# Side-chain swaps in an antibody Fv against a Cro/CI family regulator

The target was a Cro/CI family transcriptional regulator from Pasteurellaceae.

Target sequence (residues unprefixed): MTPIEKAIQAVGSQAKLAKALGKKSQFIYRMKKKDGKIATQDISPDKWAEVTGLRKAELFPDYQD

Starting Fv (heavy chain H:, light chain L:, each numbered sequentially): VH: QVQLQQSGDDLVKPGASVKLSCKASGYTFTDFTMDWIKQRPGQGLEWIGRIIISLNLEYYNEIFKGKATLTVDISSSTAYIQLSSLSSEDSAVYFCARYDSRLRAMDYWGQGTSVTVSS VL: DIQMTQSPASLSASVGETVTITCRTSGDIGNDFAWYQQKQGKSPQLLVYNANNLADGVPSRFSGSGSVTQYTLKISSLQPEDFGNYYCQHSVGVHLTFGGGTKVEIK

Predicted starting complex, target first:
């Protein structure tokens, strides 16, 4: 399962994830369509973790301290 | 010192609604999540849901959707749960608990509020 | 949906004994696991978080272990004040689930 798919599953749906992030559903769709990796330019890793209840390691598996 | 002070016990009629409060002190209210937990007499703990206070974002256990509504008043550092269409199955103690996302656990609990639904 | 089974439902033990409480999950939850103690008439209190980290102020006779689908709370040298109920908790994303509880009675 890709990082964005894990995030969607954690909150219940793509629409709910988008709403929780203050974004339109196409914001999530673009990440799914591209490579399933989560972009952090607009929304911080901390906010992704807070909204989804997932650890940063689950959302950003290539992230190193 | 962290404290969660819950409102006093309630005796309510079937079909009514009740709103319970949980006043937080001793920490920055908006830095944490507030969870609510139900415990029927002699029974285990049942997670109702949570509200991520900084985001005003609620998540519910599916069985409590339509029954429970979670809100906060940031200016008074108070969390609320409203329970609607009360029946005997809603008679329980209701706890608020501070959820710390770093621990992924509830590190401080309120004293609980007993709700009794009687005919 | 991650199901959780806590066992035993109750146990009786003498002061000084070592007891073990187990929670099993239907799927891998990693270290998103906690244990709570609830004494009669009181609120629950956090004992263990992240499966094996002891919360502040909790006596060292308590220890948590396990991973993946099996998690254990061990109480070494049981004391009279350890009498009460114990609950495991897991989280998947934003949703939490409690185990059914274990009543610990002192003989």
């Amino acid at each position: 399962m890709t990082p964005i798919e894990k995030a969607i599953q954690a909150v219940g749906s793509q629409a709910k994830l988008a709403k929780a992030l203050g974004k339109k559903s196409q914001f999530i769709y673009r990440m799914k369509k591209k490579d399933g990796k989560i972009a952090t330019q607009d929304i911080s890793p901390d906010k992704w973790a807070e909204v989804t209840g997932l650890r940063k390691a689950e959302l950003f598996p290539d992230y190193q301290d | 010192q962290v404290q969660l002070q819950q409102s006093g016990d309630d005796l309510v009629k079937p079909g009514a609604s009740v709103k319970l409060s949980c006043k937080a002190s001793g920490y920055t209210f908006t830095d944490f999540t507030m969870d609510w937990i139900k415990q029927r007499p002699g029974q285990g703990l049942e997670w109702i849901g949570r509200i991520i206070i900084s985001l005003n974002l609620e998540y519910y256990n599916e069985i409590f959707k339509g029954k429970a509504t979670l809100t906060v008043d940031i200016s008074s550092s108070t969390a609320y749960i409203q329970l609607s269409s009360l029946s005997s199955e809603d008679s329980a103690v209701y706890f608020c608990a501070r959820y710390d996302s770093r621990l992924r656990a509830m590190d401080y609990w309120g004293q609980g509020t007993s709700v009794t639904v009687s005919s | 949906d991650i199901q959780m089974t806590q066992s035993p439902a109750s146990l009786s033990a003498s002061v000084g004994e070592t007891v073990t409480i187990t929670c099993r999950t239907s799927g891998d939850i990693g270290n998103d696991f906690a244990w709570y103690q609830q004494k009669q008439g009181k609120s629950p209190q956090l004992l263990v978080y992240n499966a094996n980290n002891l919360a502040d102020g909790v006596p060292s006779r308590f220890s948590g272990s396990g991973s993946v689908t099996q998690y254990t709370l061990k109480i070494s040298s049981l004391q009279p004040e350890d009498f009460g109920n114990y609950y495991c908790q897991h989280s998947v994303g934003v949703h939490l689930t409690f185990g059914g509880g274990t009543k610990v009675e002192i003989k």

All structures and binding outcomes described here were computed, and none was measured.

## Step 1: H:p.Leu55Val + L:p.Asp32Asn

In the starting design, the first reference, H:Leu55 of CDR-H2 rested against Glu50, while L:Asp32 of CDR-L1 formed a salt bridge with Arg55 and lay near Glu58. Predicted binding was weaker with both swapped. The valine only grazed Ala20 and Lys47 and the asparagine made no lasting contact, although H:Leu57 gained packing against Lys19. Losing either the leucine's reach or the aspartate's charge could explain the decline.

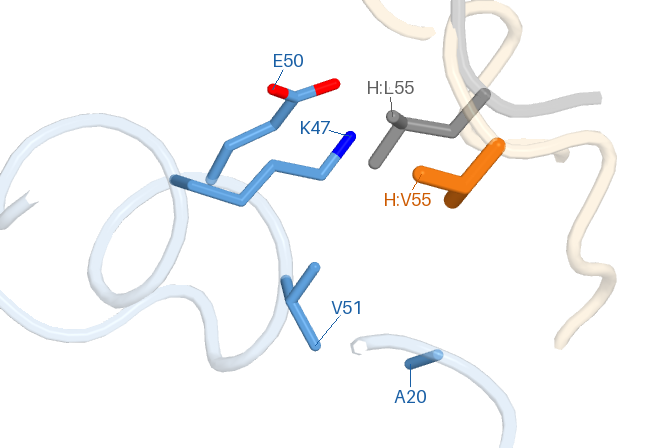
H:p.Leu55Val with Ala20, Lys47, Glu50 and Val51, showing the old side chain in gray, the new in orange and target residues in blue. The close-ups each come from a single predicted structure, whose polar contacts are dashed; some don't hold up in repeat predictions, and the text doesn't count them.

## Step 2: H:p.Tyr59Val + H:p.Arg104Tyr

H:Tyr59 of CDR-H2 lay against Val11 and Lys16 and hydrogen-bonded to the Val51 backbone. H:Arg104 of CDR-H3 bonded to the backbone of Gly53 and Leu54 and leaned on Arg55 despite their shared charge. The double swap scored far below the reference. No reliable complex emerged, possibly because both backbone anchors had been altered at once.

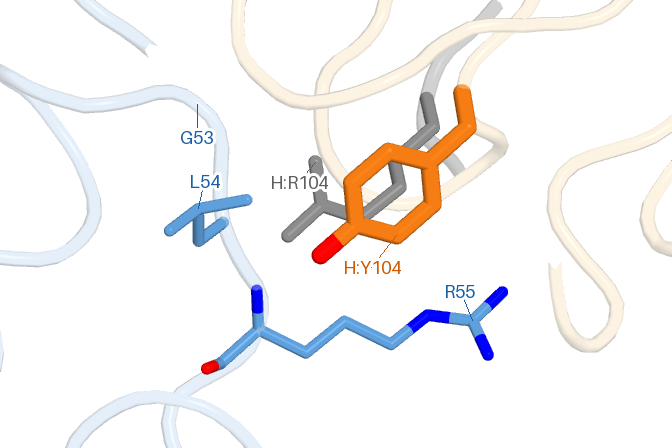
H:p.Arg104Tyr beside Gly53, Leu54 and Arg55.

## Step 3: H:p.Arg104Asn

Here only the arginine contacting the Gly53–Arg55 loop was replaced. The modelled interaction became much weaker, and the binder's position was uncertain. Asparagine removed the like-charge pairing but was probably too short to reach the loop backbone.

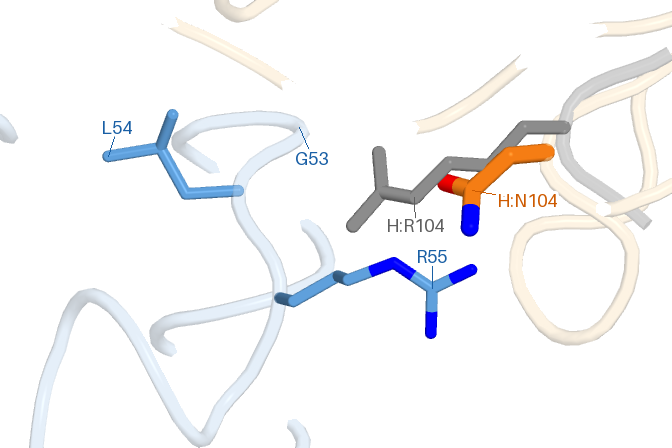
H:p.Arg104Asn with Gly53, Leu54 and Arg55.

## Step 4: L:p.Gly93Phe

L:Gly93 of CDR-L3 lightly brushed Ala10, Thr52, Gly53 and Leu54. Phenylalanine there was predicted to destabilize the complex severely. No dependable binding geometry remained, suggesting that the ring lacked room or that the loop needed glycine's conformational freedom.

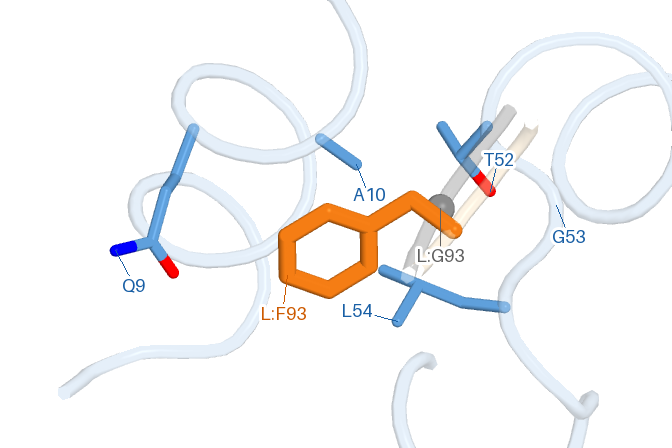
L:p.Gly93Phe among Gln9, Ala10, Thr52, Gly53 and Leu54.

## Step 5: H:p.Tyr59Phe + L:p.Asp32Asn

These swaps removed the hydroxyl from the tyrosine bonded to Val51 and the charge from the aspartate paired with Arg55. Together they were expected to reduce affinity sharply, and the binder could not be placed reliably. Both residues kept roughly their shapes, which implicated polar interactions without showing which mattered more.

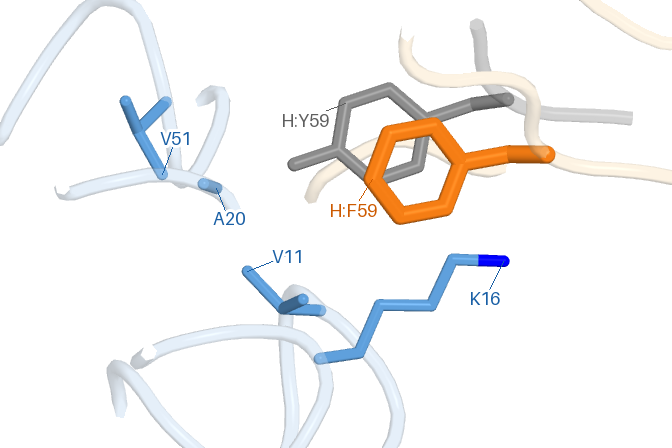
H:p.Tyr59Phe near Val11, Lys16, Ala20 and Val51.

## Step 6: H:p.Arg104Ser + L:p.Asn31Gln

The loop-binding arginine was swapped together with L:Asn31 of CDR-L1, which only skimmed Arg55. Predicted binding was far weaker, with no trustworthy arrangement of the complex. Serine's short reach offered an explanation consistent with step 3, although the glutamine's share was unknown.

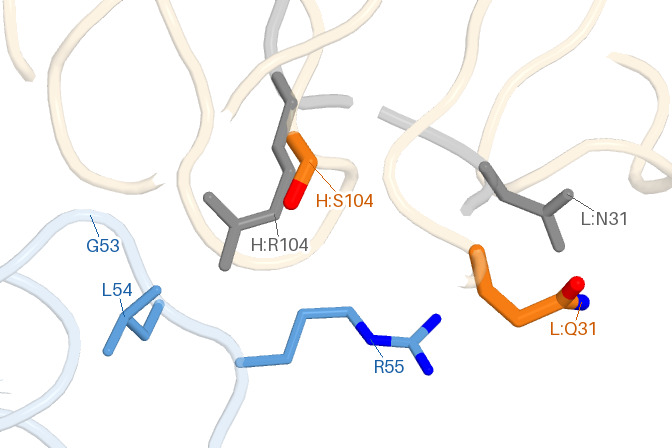
H:p.Arg104Ser + L:p.Asn31Gln around Gly53, Leu54 and Arg55.

## Step 7: H:p.Arg104Gln

Glutamine, longer than asparagine but also neutral, replaced the arginine lying along Gly53, Leu54 and Arg55. The variant scored below the reference. It retained only a glancing contact with Gly53, so its amide apparently could not substitute for arginine's long, hydrogen-donating side chain.

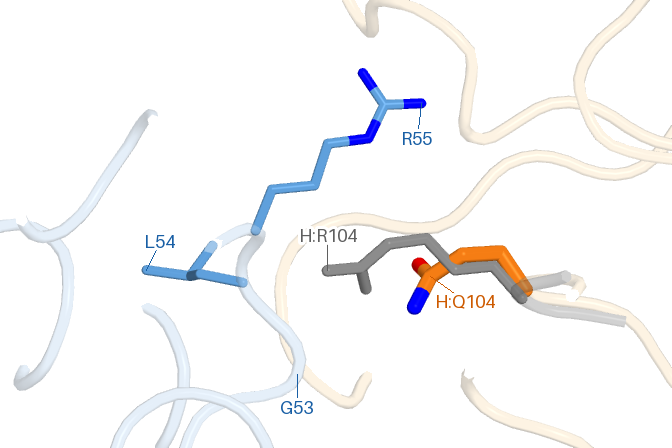
H:p.Arg104Gln next to Gly53, Leu54 and Arg55.

## Step 8: H:p.Asp31Gly + H:p.Ser101Lys

Neither H:Asp31 of CDR-H1 nor H:Ser101 of CDR-H3 touched the target consistently. Swapping both was expected to enhance affinity, and this variant became the reference. The glycine remained out of contact, while the lysine formed a salt bridge with Glu50. That pairing was the likeliest cause, though neither swap was tested alone.

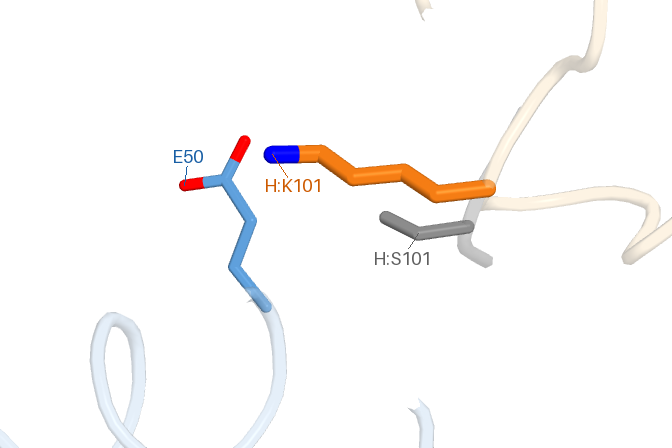
H:p.Ser101Lys with Glu50.

## Step 9: H:p.Lys101Tyr + L:p.His95Pro

H:Lys101 held the new bridge to Glu50, and L:His95 of CDR-L3 bonded to the Ala10 backbone and pressed against Val11. The modelled interaction weakened greatly, leaving the binding mode unresolved. Tyrosine lacks the positive charge and proline cannot donate a hydrogen bond, so either could have contributed.

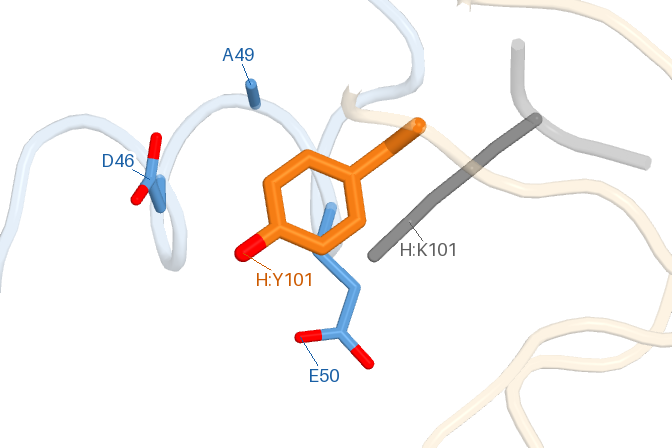
H:p.Lys101Tyr near Asp46, Ala49 and Glu50.

## Step 10: H:p.Arg104Asn

This swap was repeated in the current reference, where H:Arg104 bonded to the Gly53 backbone and lay against Arg55. Predicted binding was weaker, though less drastically than in step 3. The asparagine made no persistent contact, again suggesting insufficient reach, and the H:Lys101 bridge may have cushioned the loss.

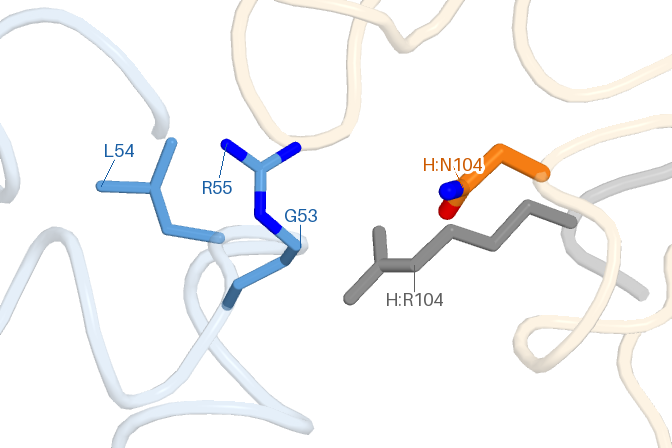
H:p.Arg104Asn alongside Gly53, Leu54 and Arg55.

## Step 11: H:p.Leu57Glu

H:Leu57 of CDR-H2 nestled against Ala20 and Val51. Glutamate in its place was predicted to destabilize the complex greatly, and no credible docked structure resulted. A carboxylate was probably costly to strip of water against these nonpolar side chains.

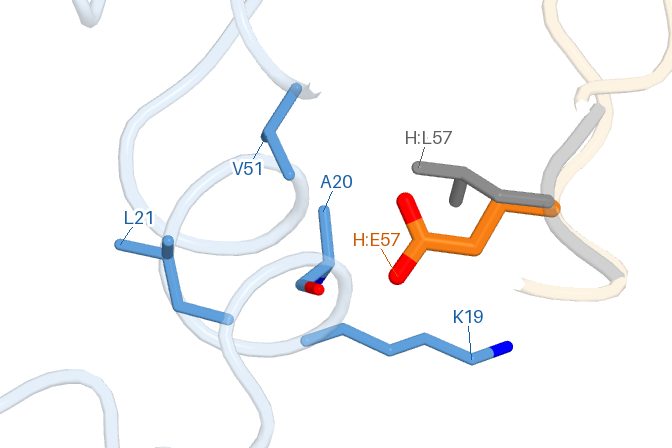
H:p.Leu57Glu laid onto the earlier design's pose, with Lys19, Ala20, Leu21 and Val51.

## Step 12: H:p.Tyr59Trp + L:p.Gly93Asn

Both the tyrosine contacting Val11, Lys16 and Val51 and the glycine skirting Ala10 and Thr52–Leu54 were enlarged. This variant scored far below the reference and had no well-defined placement. Tryptophan, like valine and phenylalanine, lacked the hydroxyl, while asparagine may have crowded or reshaped the glycine's loop.

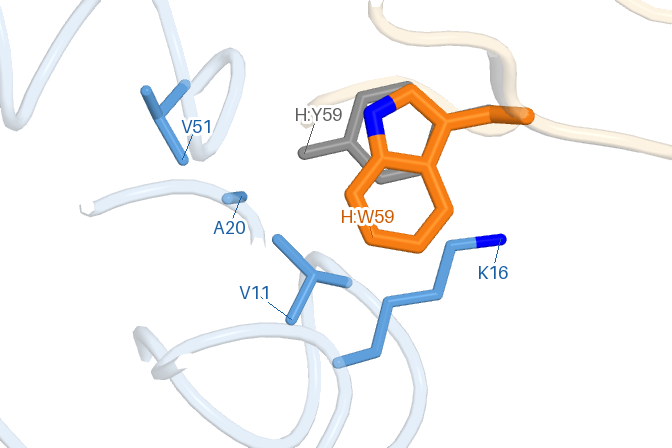
H:p.Tyr59Trp overlaid on the earlier design's pose, with Val11, Lys16, Ala20 and Val51.

## Step 13: H:p.Lys101His + L:p.Val94Pro

H:Lys101 paired with Glu50, while L:Val94 of CDR-L3 touched Thr52 and shared a backbone hydrogen bond with it. Predicted binding was essentially unchanged, and the reference was retained. The histidine bonded to Asp46 and lay against Glu50, and the proline met Ala10. These gains apparently offset the replaced contacts and further losses: H:Leu55 against Glu50, H:Tyr59 against Lys16, and the L:Asp32 bridge to Arg55.

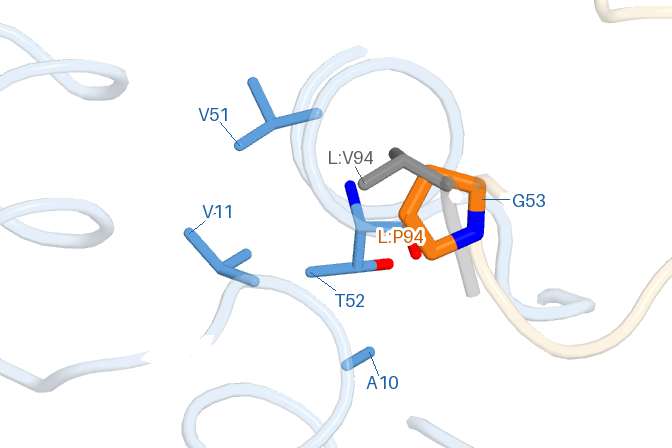
L:p.Val94Pro among Ala10, Val11, Val51, Thr52 and Gly53.

## Step 14: L:p.Val92His

L:Val92 of CDR-L3 made only marginal contact with Ala10. With histidine there, the modelled interaction became much stronger, and the swap was carried forward. The imidazole settled against Leu54 and hydrogen-bonded to Glu58, probably suiting a site with both nonpolar and acidic neighbors. The loop also traded backbone bonds, losing that between L:Val94 and Thr52 and gaining one between L:Gly93 and Gly53.

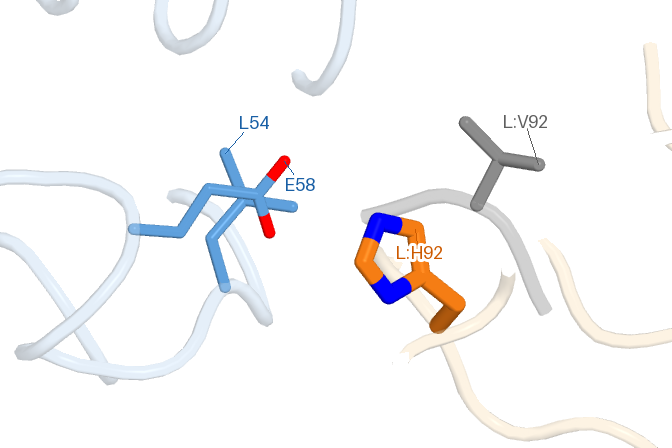
L:p.Val92His with Leu54 and Glu58.

## Step 15: L:p.Asn31Ile + L:p.Ser91Thr

L:Asn31 just reached Arg55, and L:Ser91 of CDR-L3 just reached Gly53. The pair of swaps was predicted to stabilize the complex, giving a new reference. Isoleucine packed against Arg55, plausibly along its aliphatic stem, whereas threonine still only brushed Gly53. The packing was the more evident explanation, but the swaps were not separated.

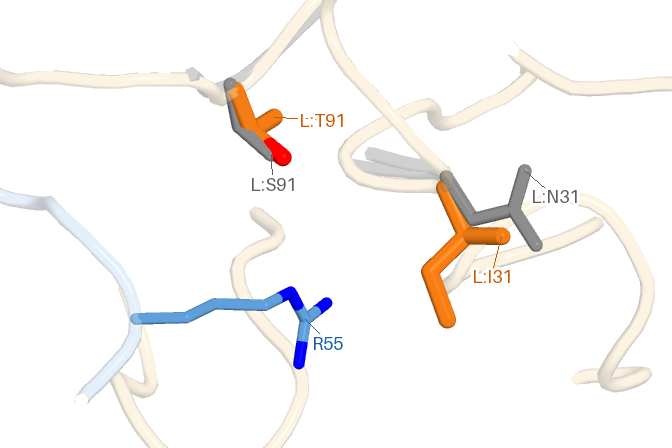
L:p.Asn31Ile + L:p.Ser91Thr with Arg55.

## What the target favored

The best design combined H:p.Asp31Gly + H:p.Ser101Lys + L:p.Asn31Ile + L:p.Ser91Thr + L:p.Val92His. Its interface was modelled with confidence, and its predicted binding was far stronger than at the start.

Final sequence: VH: QVQLQQSGDDLVKPGASVKLSCKASGYTFTGFTMDWIKQRPGQGLEWIGRIIISLNLEYYNEIFKGKATLTVDISSSTAYIQLSSLSSEDSAVYFCARYDKRLRAMDYWGQGTSVTVSS VL: DIQMTQSPASLSASVGETVTITCRTSGDIGIDFAWYQQKQGKSPQLLVYNANNLADGVPSRFSGSGSVTQYTLKISSLQPEDFGNYYCQHTHGVHLTFGGGTKVEIK

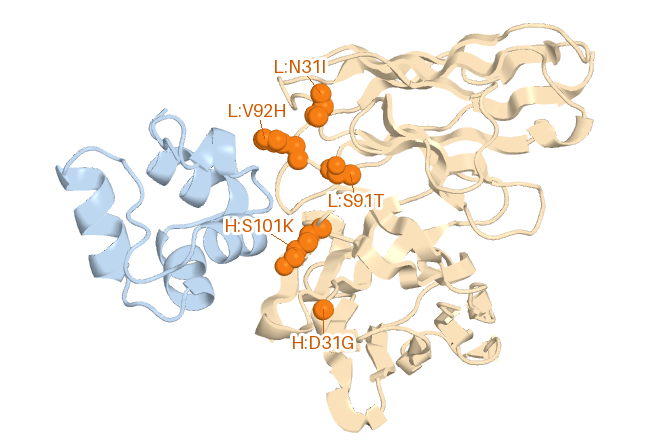
The final complex, with the target pale blue, the binder pale orange and side chains differing from the start as orange spheres.

The predictions favored a binder that enclosed the Gly53–Arg55 loop. Single swaps supported a long hydrogen-bond donor, arginine, at H:104 for the loop backbone, glycine at L:93, histidine at L:92 for Leu54 and Glu58, and a nonpolar residue at H:57 for Ala20 and Val51.

Paired swaps pointed less directly to tyrosine at H:59 for Val11, Lys16 and the Val51 backbone, and to lysine at H:101 for Glu50, although histidine was tolerated there alongside L:Pro94. Glu50 was also flanked by nonpolar H:Ile52 and H:Leu55. Arg55 was served by an acid at L:32, a hydrogen bond from L:Asn50 and nonpolar packing at L:31.

The predictions argued against shortening H:Arg104 to relieve its like-charge contact, adding bulk at L:93 or placing an acid at H:57. More tentatively, they disfavored removing the H:Tyr59 hydroxyl or the L:Asp32 charge.